Mutations in a minibinder against a Fibrobacter Fur family regulator

The target is a Fur family transcriptional regulator from Fibrobacter.

Target sequence: MILDYMAENPDRIFKASGIAQSLPEVSLSTIYRNLARMEKAGVVQIVGADDNNELQYRYTGPGQCEEKMHLVCKECGKFFHLEGPALKVLQLSVQRSGFELDQQQSVLLGRCSGCSRRRHG

Starting binder sequence: SRREVRRILRRARREARRILRRIARATSLREARSLARQLLYLFADTLDEIEPVDPGALDEIVDIFFEIGREGGFDWRRVRRRERERRARQ

Here is the predicted structure of the unmutated complex.
Amino acid sequence: MILDYMAENPDRIFKASGIAQSLPEVSLSTIYRNLARMEKAGVVQIVGADDNNELQYRYTGPGQCEEKMHLVCKECGKFFHLEGPALKVLQLSVQRSGFELDQQQSVLLGRCSGCSRRRHG
Amino acid sequence: SRREVRRILRRARREARRILRRIARATSLREARSLARQLLYLFADTLDEIEPVDPGALDEIVDIFFEIGREGGFDWRRVRRRERERRARQ
């Protein structure tokens, strides 16, 4: 239930409290224990915390996230994603160099267009 | 028993606060994420430890962990800033 709910929304950032709100039949303790198991298994990643220091999670498991890779702006910290043909080109390019990209564990760091405009403008 | 639950919680509170202090001093997102993983595992392990002793207390314990998190005072924006500054010197 929790895993399927998160897998259907692979671009969404979750909090345990938000999952509890969306799945009211599931106790908060059950949610936390499952988040830990899923993080250990590599299907969920901790990506930050909110202003109340509640941890934030993203689904990184197979099937829903395999066609996406995450980009992080090192200036503002916003998340973006690479998917579709652009991701396929990156995957093939890395493979040609004799390397298999672990896109579930890899994050590309860079500067988003918003931050680049401020820096150049 | 409830006394055993209180002993387990006291240990978990101490360790959680220690981890939060380390996150507050982290200089990279990788370091902060690793410490946050340790915090998540601590909470889950503590819930697993308490379940056979007092399963009815589990959700109260999660509320206590949220209170500890709010007390910790770390700010992921500050970690991102320190990481940017460190990289700029390299």

All structures and outcomes are computed rather than measured, with effects on binding inferred from models of the complex.

Trial 1. W76E, in binder helix 4, gives a predicted loss against the starting design. The tryptophan lies against target G48 and A49, whereas glutamate only grazes target V47. A broad ring probably covers these small strand residues better than a charged side chain can.

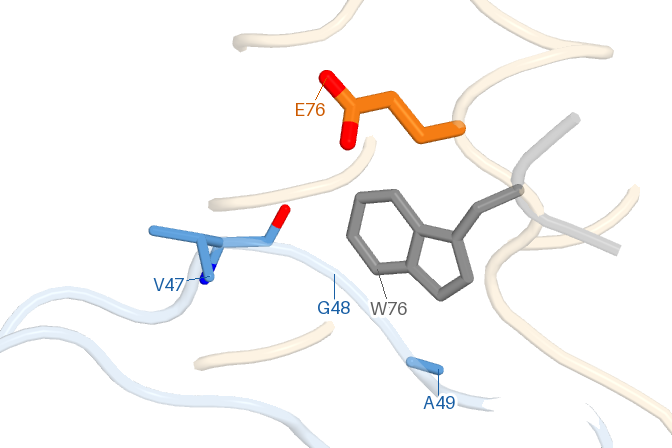
W76E beside target V47, G48 and A49, with the old side chain gray, the new one orange and target residues blue. Throughout, dashed lines are the polar contacts of just the one model drawn; only those that persist from model to model count as bonds in the text.

Trial 2. L58Y, in helix 3, is predicted to bind worse. Leucine only brushes target S29 and R33, while tyrosine rests against S29, and binder F43 gains contact with target Y32. These added contacts do not explain the loss.

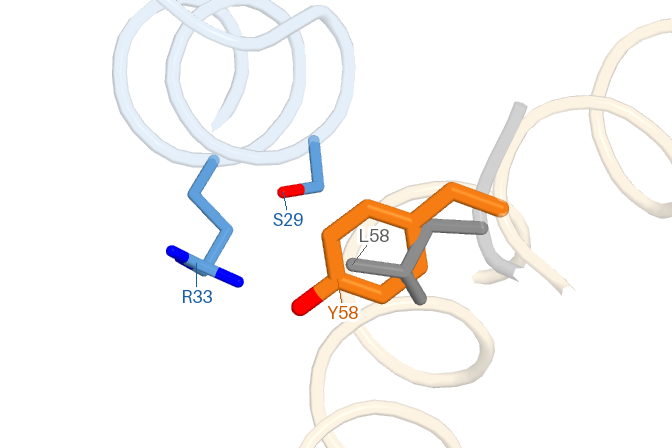
L58Y near target S29 and R33, with the old binder overlaid on the new pose.

Trial 3. L40F and E51Q in helix 2, with R84Y in helix 4, give a large predicted loss, and the binder cannot be placed reliably. Beforehand, L40 sits against target A36, E39 and I46, E51 forms a salt bridge with target R33, and R84 has no stable contact. Crowding at position 40 or the missing charge at 51 could be responsible.

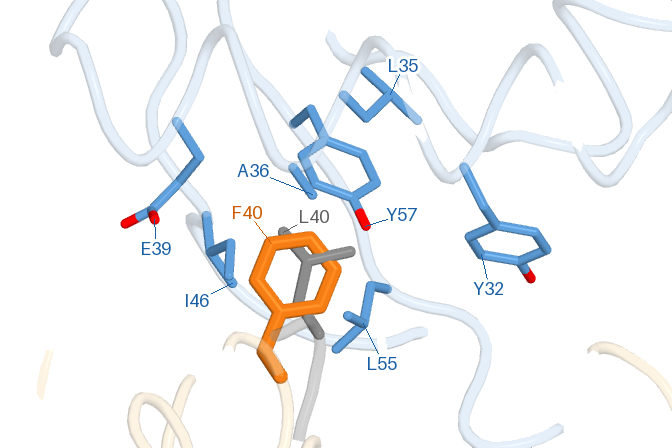
L40F among target Y32, L35, A36, E39, I46, L55 and Y57.

Trial 4. With A36V and D48Q in helix 2 and R87L in helix 4, predicted affinity is much lower and the binding mode is uncertain. Binder A36 originally meets target I46, D48 pairs with target R33, and R87 makes no lasting contact. A branched valine may fit poorly, and glutamine cannot keep the salt bridge, but neither effect is isolated.

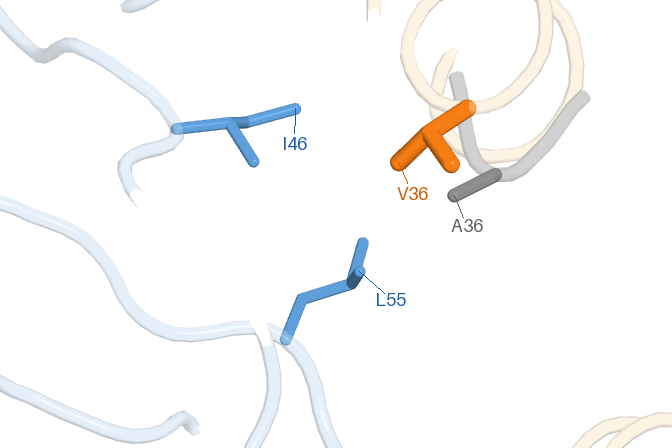
Binder A36V beside target I46 and L55.

Trial 5. A36F, with W76Q and R80Q in helix 4, is predicted to bind worse. F36 reaches target L55 as well as I46, Q76 gives up target G48 and A49, and position 80 stays unengaged. The binder shifts, bringing its L29 to target L109 while separating its V62 from target Y32 and its F74 from target A49. Losing the tryptophan may contribute, as in trial 1.

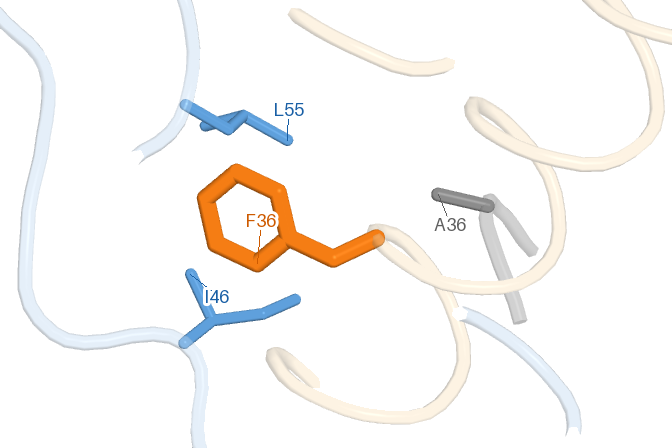
Binder A36F beside target I46 and L55.

Trial 6. Combining D45Y and L47W in helix 2 with W76H brings a large predicted loss and leaves no dependable model of the complex. D45 has no regular partner to lose, but L47 lies against target S29 and R33, where tryptophan may be too bulky. Histidine also offers less surface than W76 to the target strand.

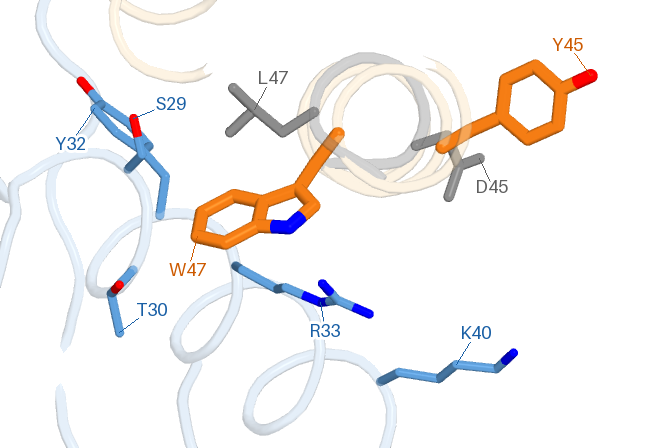
L47W and D45Y with target S29, T30, Y32, R33 and K40.

Trial 7. R37Y alone, in helix 2, sharply lowers predicted affinity, and the binder's placement becomes uncertain. The arginine lies along target E39 and I46 and forms a salt bridge with E39. Its combination of a flexible stem and a positive tip, which tyrosine lacks, appears important here.

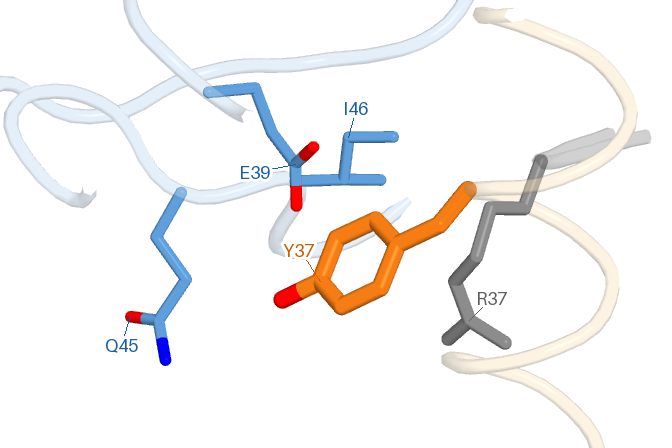
Binder R37Y near target E39, Q45 and I46.

Trial 8. D59E, F66E and G69R, all in helix 3, give a large predicted gain. D59 only skims target S27, L28 and S29, whereas the longer E59 hydrogen bonds to both serines and to the S29 backbone. E66 trades the phenylalanine's packing against target L28, Y32 and E54 for a hydrogen bond to Y32. In place of glycine's backbone bond to target N53, R69 bonds to the backbones of target N52 and N53 and lies against N53 and E54. Long polar side chains seem to suit this surface, though no single mutation can be credited. All three are carried forward in the new running best.

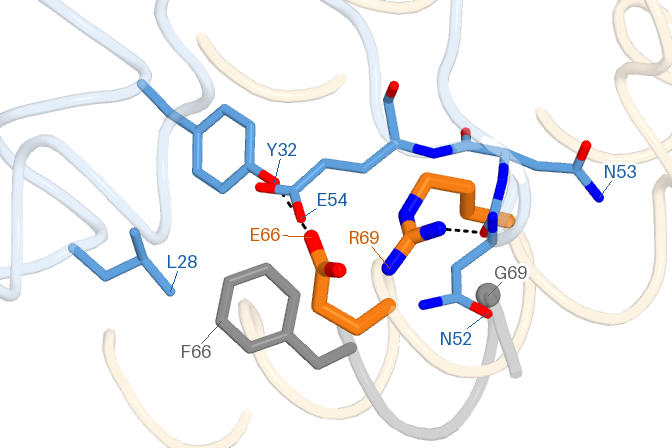
G69R and F66E with target L28, Y32, N52, N53 and E54.

Trial 9. G73T, in the loop after helix 3, leaves predicted affinity about the same and is not kept. Glycine's marginal contact with target N53 disappears, as does binder R69's bond to the N53 backbone, suggesting that this bond is dispensable.

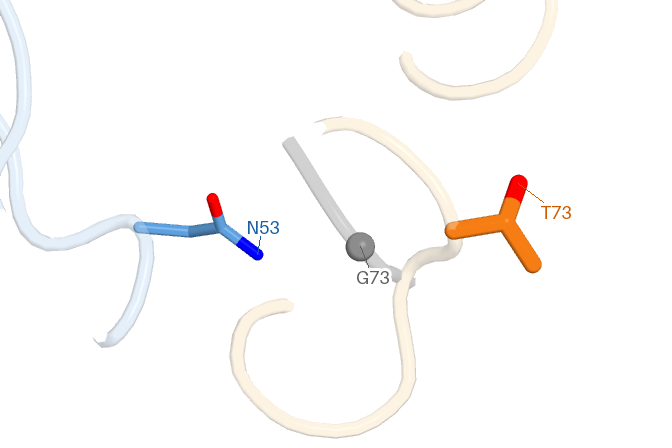
G73T beside target N53.

Trial 10. R87F makes no appreciable difference to predicted binding, so the running best stands. Neither side chain engages the target consistently. Binder G72 gains a backbone hydrogen bond to target N53, while binder R69 loses its bond to that residue.

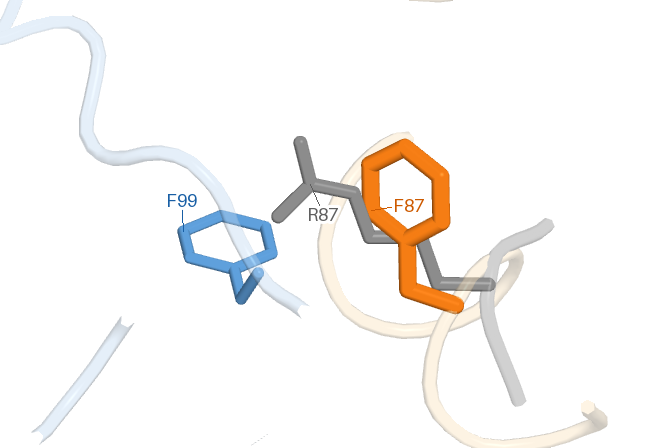
R87F and target F99, with the old binder overlaid on the new pose.

Trial 11. A44I, in helix 2, is predicted to bind much worse. Alanine contacts target R33, and isoleucine extends to target Y32 and A36 as well. Binder R69 loses its bond to target N53, but trials 9 and 10 tolerate that. More likely, the larger side chain crowds the closely facing target helix.

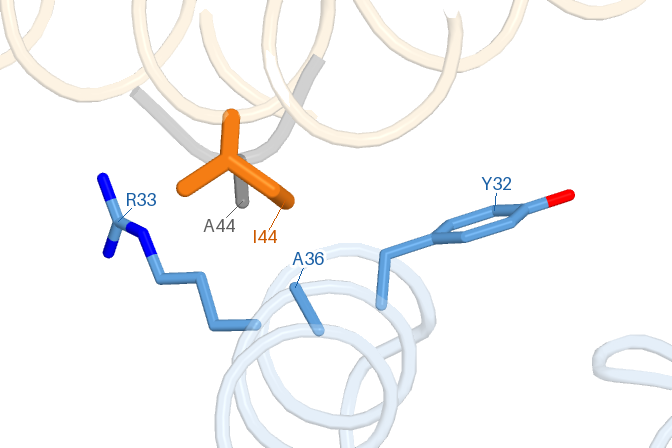
A44I against target Y32, R33 and A36.

Trial 12. A large predicted loss follows L47Q, L58S and E59V. Q47 stays against target R33 and hydrogen bonds to target S29, position 58 remains peripheral, and V59 loses the glutamate's bonds to target S27 and S29. Binder F65 gains contact with target Y32, but binder A44 parts from target R33, R69 loses its bond to target N53, and R77 loses a salt bridge with target D51. Removing E59 is one plausible cause among several.

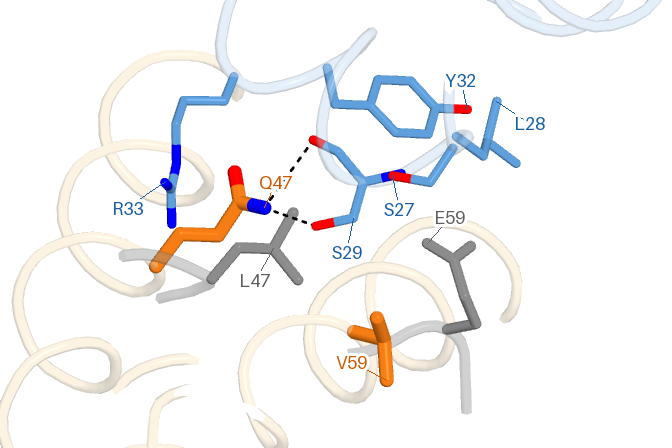
L47Q and E59V with target S27, L28, S29, Y32 and R33.

Trial 13. F74R, in the loop before helix 4, lowers predicted affinity. F74 rests on target A49 and N53 and bonds to N53 through its backbone, while arginine merely approaches target D51. Binder W76 exchanges target G48 for N53 and E66 settles against target Y32, but binder A36 and R77 lose target I46 and D51, respectively. The ring probably helps seat this loop.

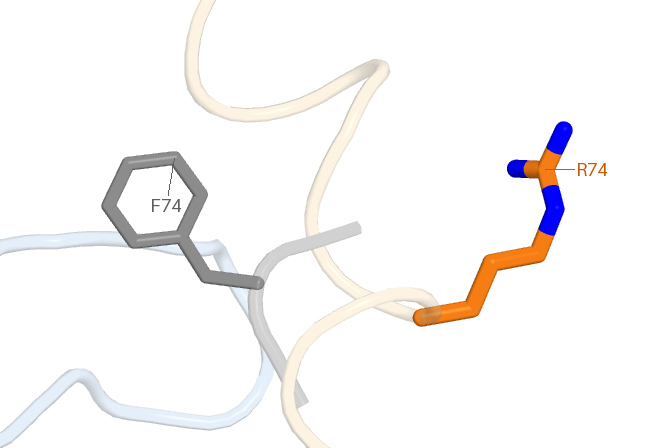
F74R, with the old binder overlaid on the new pose and no target residue near enough to show.

Trial 14. L29F, in helix 2, is predicted to bind about as well as the running best and is not retained. Phenylalanine reaches target V47 where leucine has no stable contact, but this addition seems to matter little.

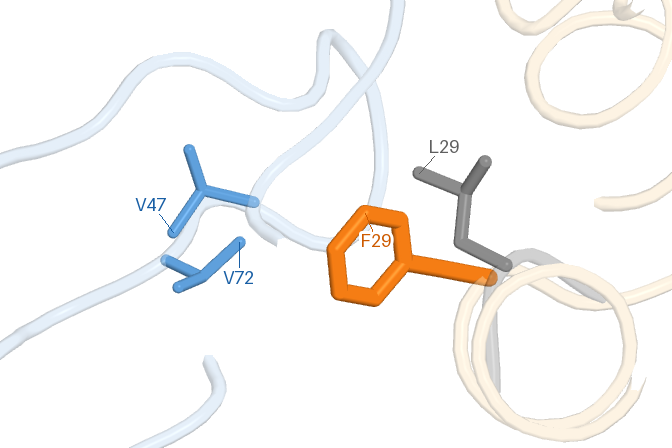
L29F near target V47 and V72, with the old binder overlaid on the new pose.

Trial 15. Predicted affinity is far lower with R37Y, E51W and E59Y, and no reliable binding mode emerges. The replaced residues supply salt bridges to target E39 and R33 and hydrogen bonds to target S27 and S29. Given trial 7, R37Y might be enough to account for the loss.

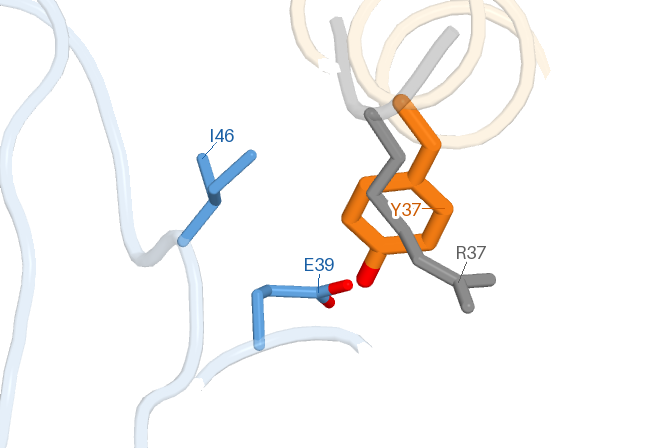
Binder R37Y near target E39 and I46, with the variant overlaid on the earlier design's pose.

Trial 16. L40D produces a large predicted loss. In the running best, leucine nestles against target L35, A36 and I46. Aspartate keeps only A36 of these and hydrogen bonds to target Y57. Binder A36 also loses target I46, while R69 gains target L55 and loses its bond to target N53. Burying a charge in this nonpolar patch probably costs more than the new bond returns.

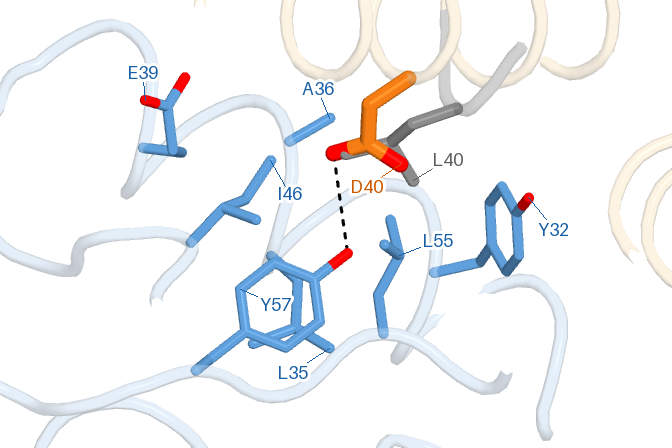
L40D among target Y32, L35, A36, E39, I46, L55 and Y57.

Trial 17. Together, L29V, E59L and F74Y are predicted to bind much worse. Position 29 stays unengaged, Y74 keeps the phenylalanine's contacts and adds a bond to the target N53 backbone, and L59 loses the bonds to target S27 and S29. Binder L40 gains target Y57, and target R33 gains a bond from the binder L47 backbone but loses binder A44. As in trial 12, a nonpolar residue at 59 is a likely cause, though it is not tested alone.

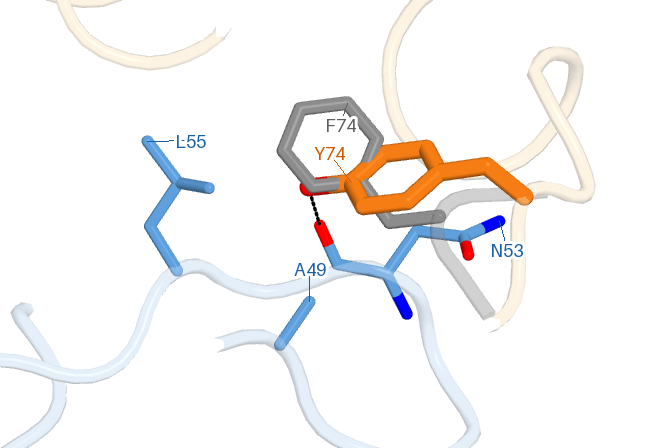
F74Y near target A49, N53 and L55, with the old binder overlaid on the new pose.

Trial 18. F43L, in helix 2, gives a predicted gain and is kept. Phenylalanine has no consistent target contact, whereas leucine sits against target Y32. The smaller side chain may fit more readily beside that ring.

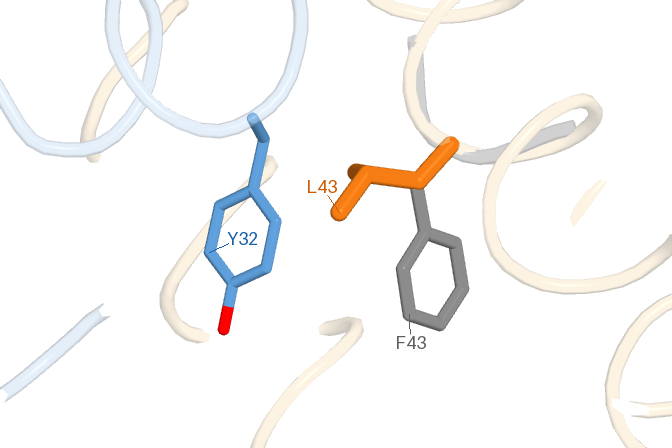
F43L beside target Y32.

The best design overall carries F43L, D59E, F66E and G69R. It is predicted to bind much better than the starting design, and its interface is modelled with confidence.

Final binder sequence: SRREVRRILRRARREARRILRRIARATSLREARSLARQLLYLLADTLDEIEPVDPGALEEIVDIFEEIRREGGFDWRRVRRRERERRARQ

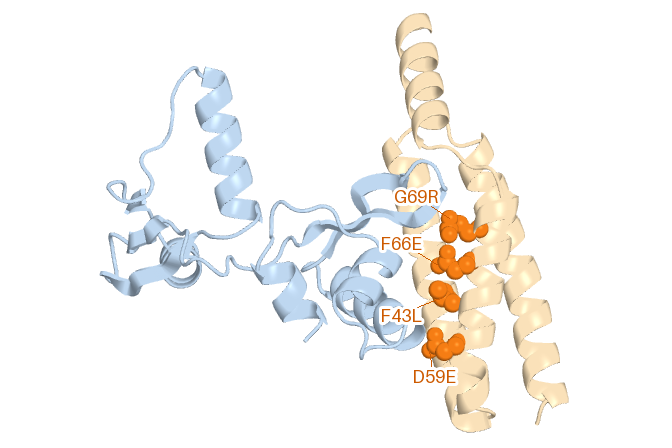
The final complex, with the target pale blue, the binder pale orange and side chains that differ from the start as orange spheres.

The predictions favor a binder whose helix 2 presents compact nonpolar side chains: A36 against target I46 and L55, L40 against target L35 and A36, L43 against target Y32, L47 against target S29 and R33, and a small alanine at 44. Complementary charges flank them, with binder R37 pairing with target E39, and binder D48 and E51 with target R33. The evidence for those two acids comes only from combined mutations.

On helix 3, the predictions favor long polar side chains as a set: E59 for target S27 and S29, E66 for target Y32, and R69 for the backbone of target N52 and N53. Beyond it, they favor aromatic rings at binder 74 and 76, covering target G48, A49 and N53. They disfavor a charge at binder 40, 74 or 76, added bulk at 44, tyrosine at 37 or 58, and probably a nonpolar residue at 59. Extra contact alone, as seen at 29, 44 and 58, does not ensure a predicted gain.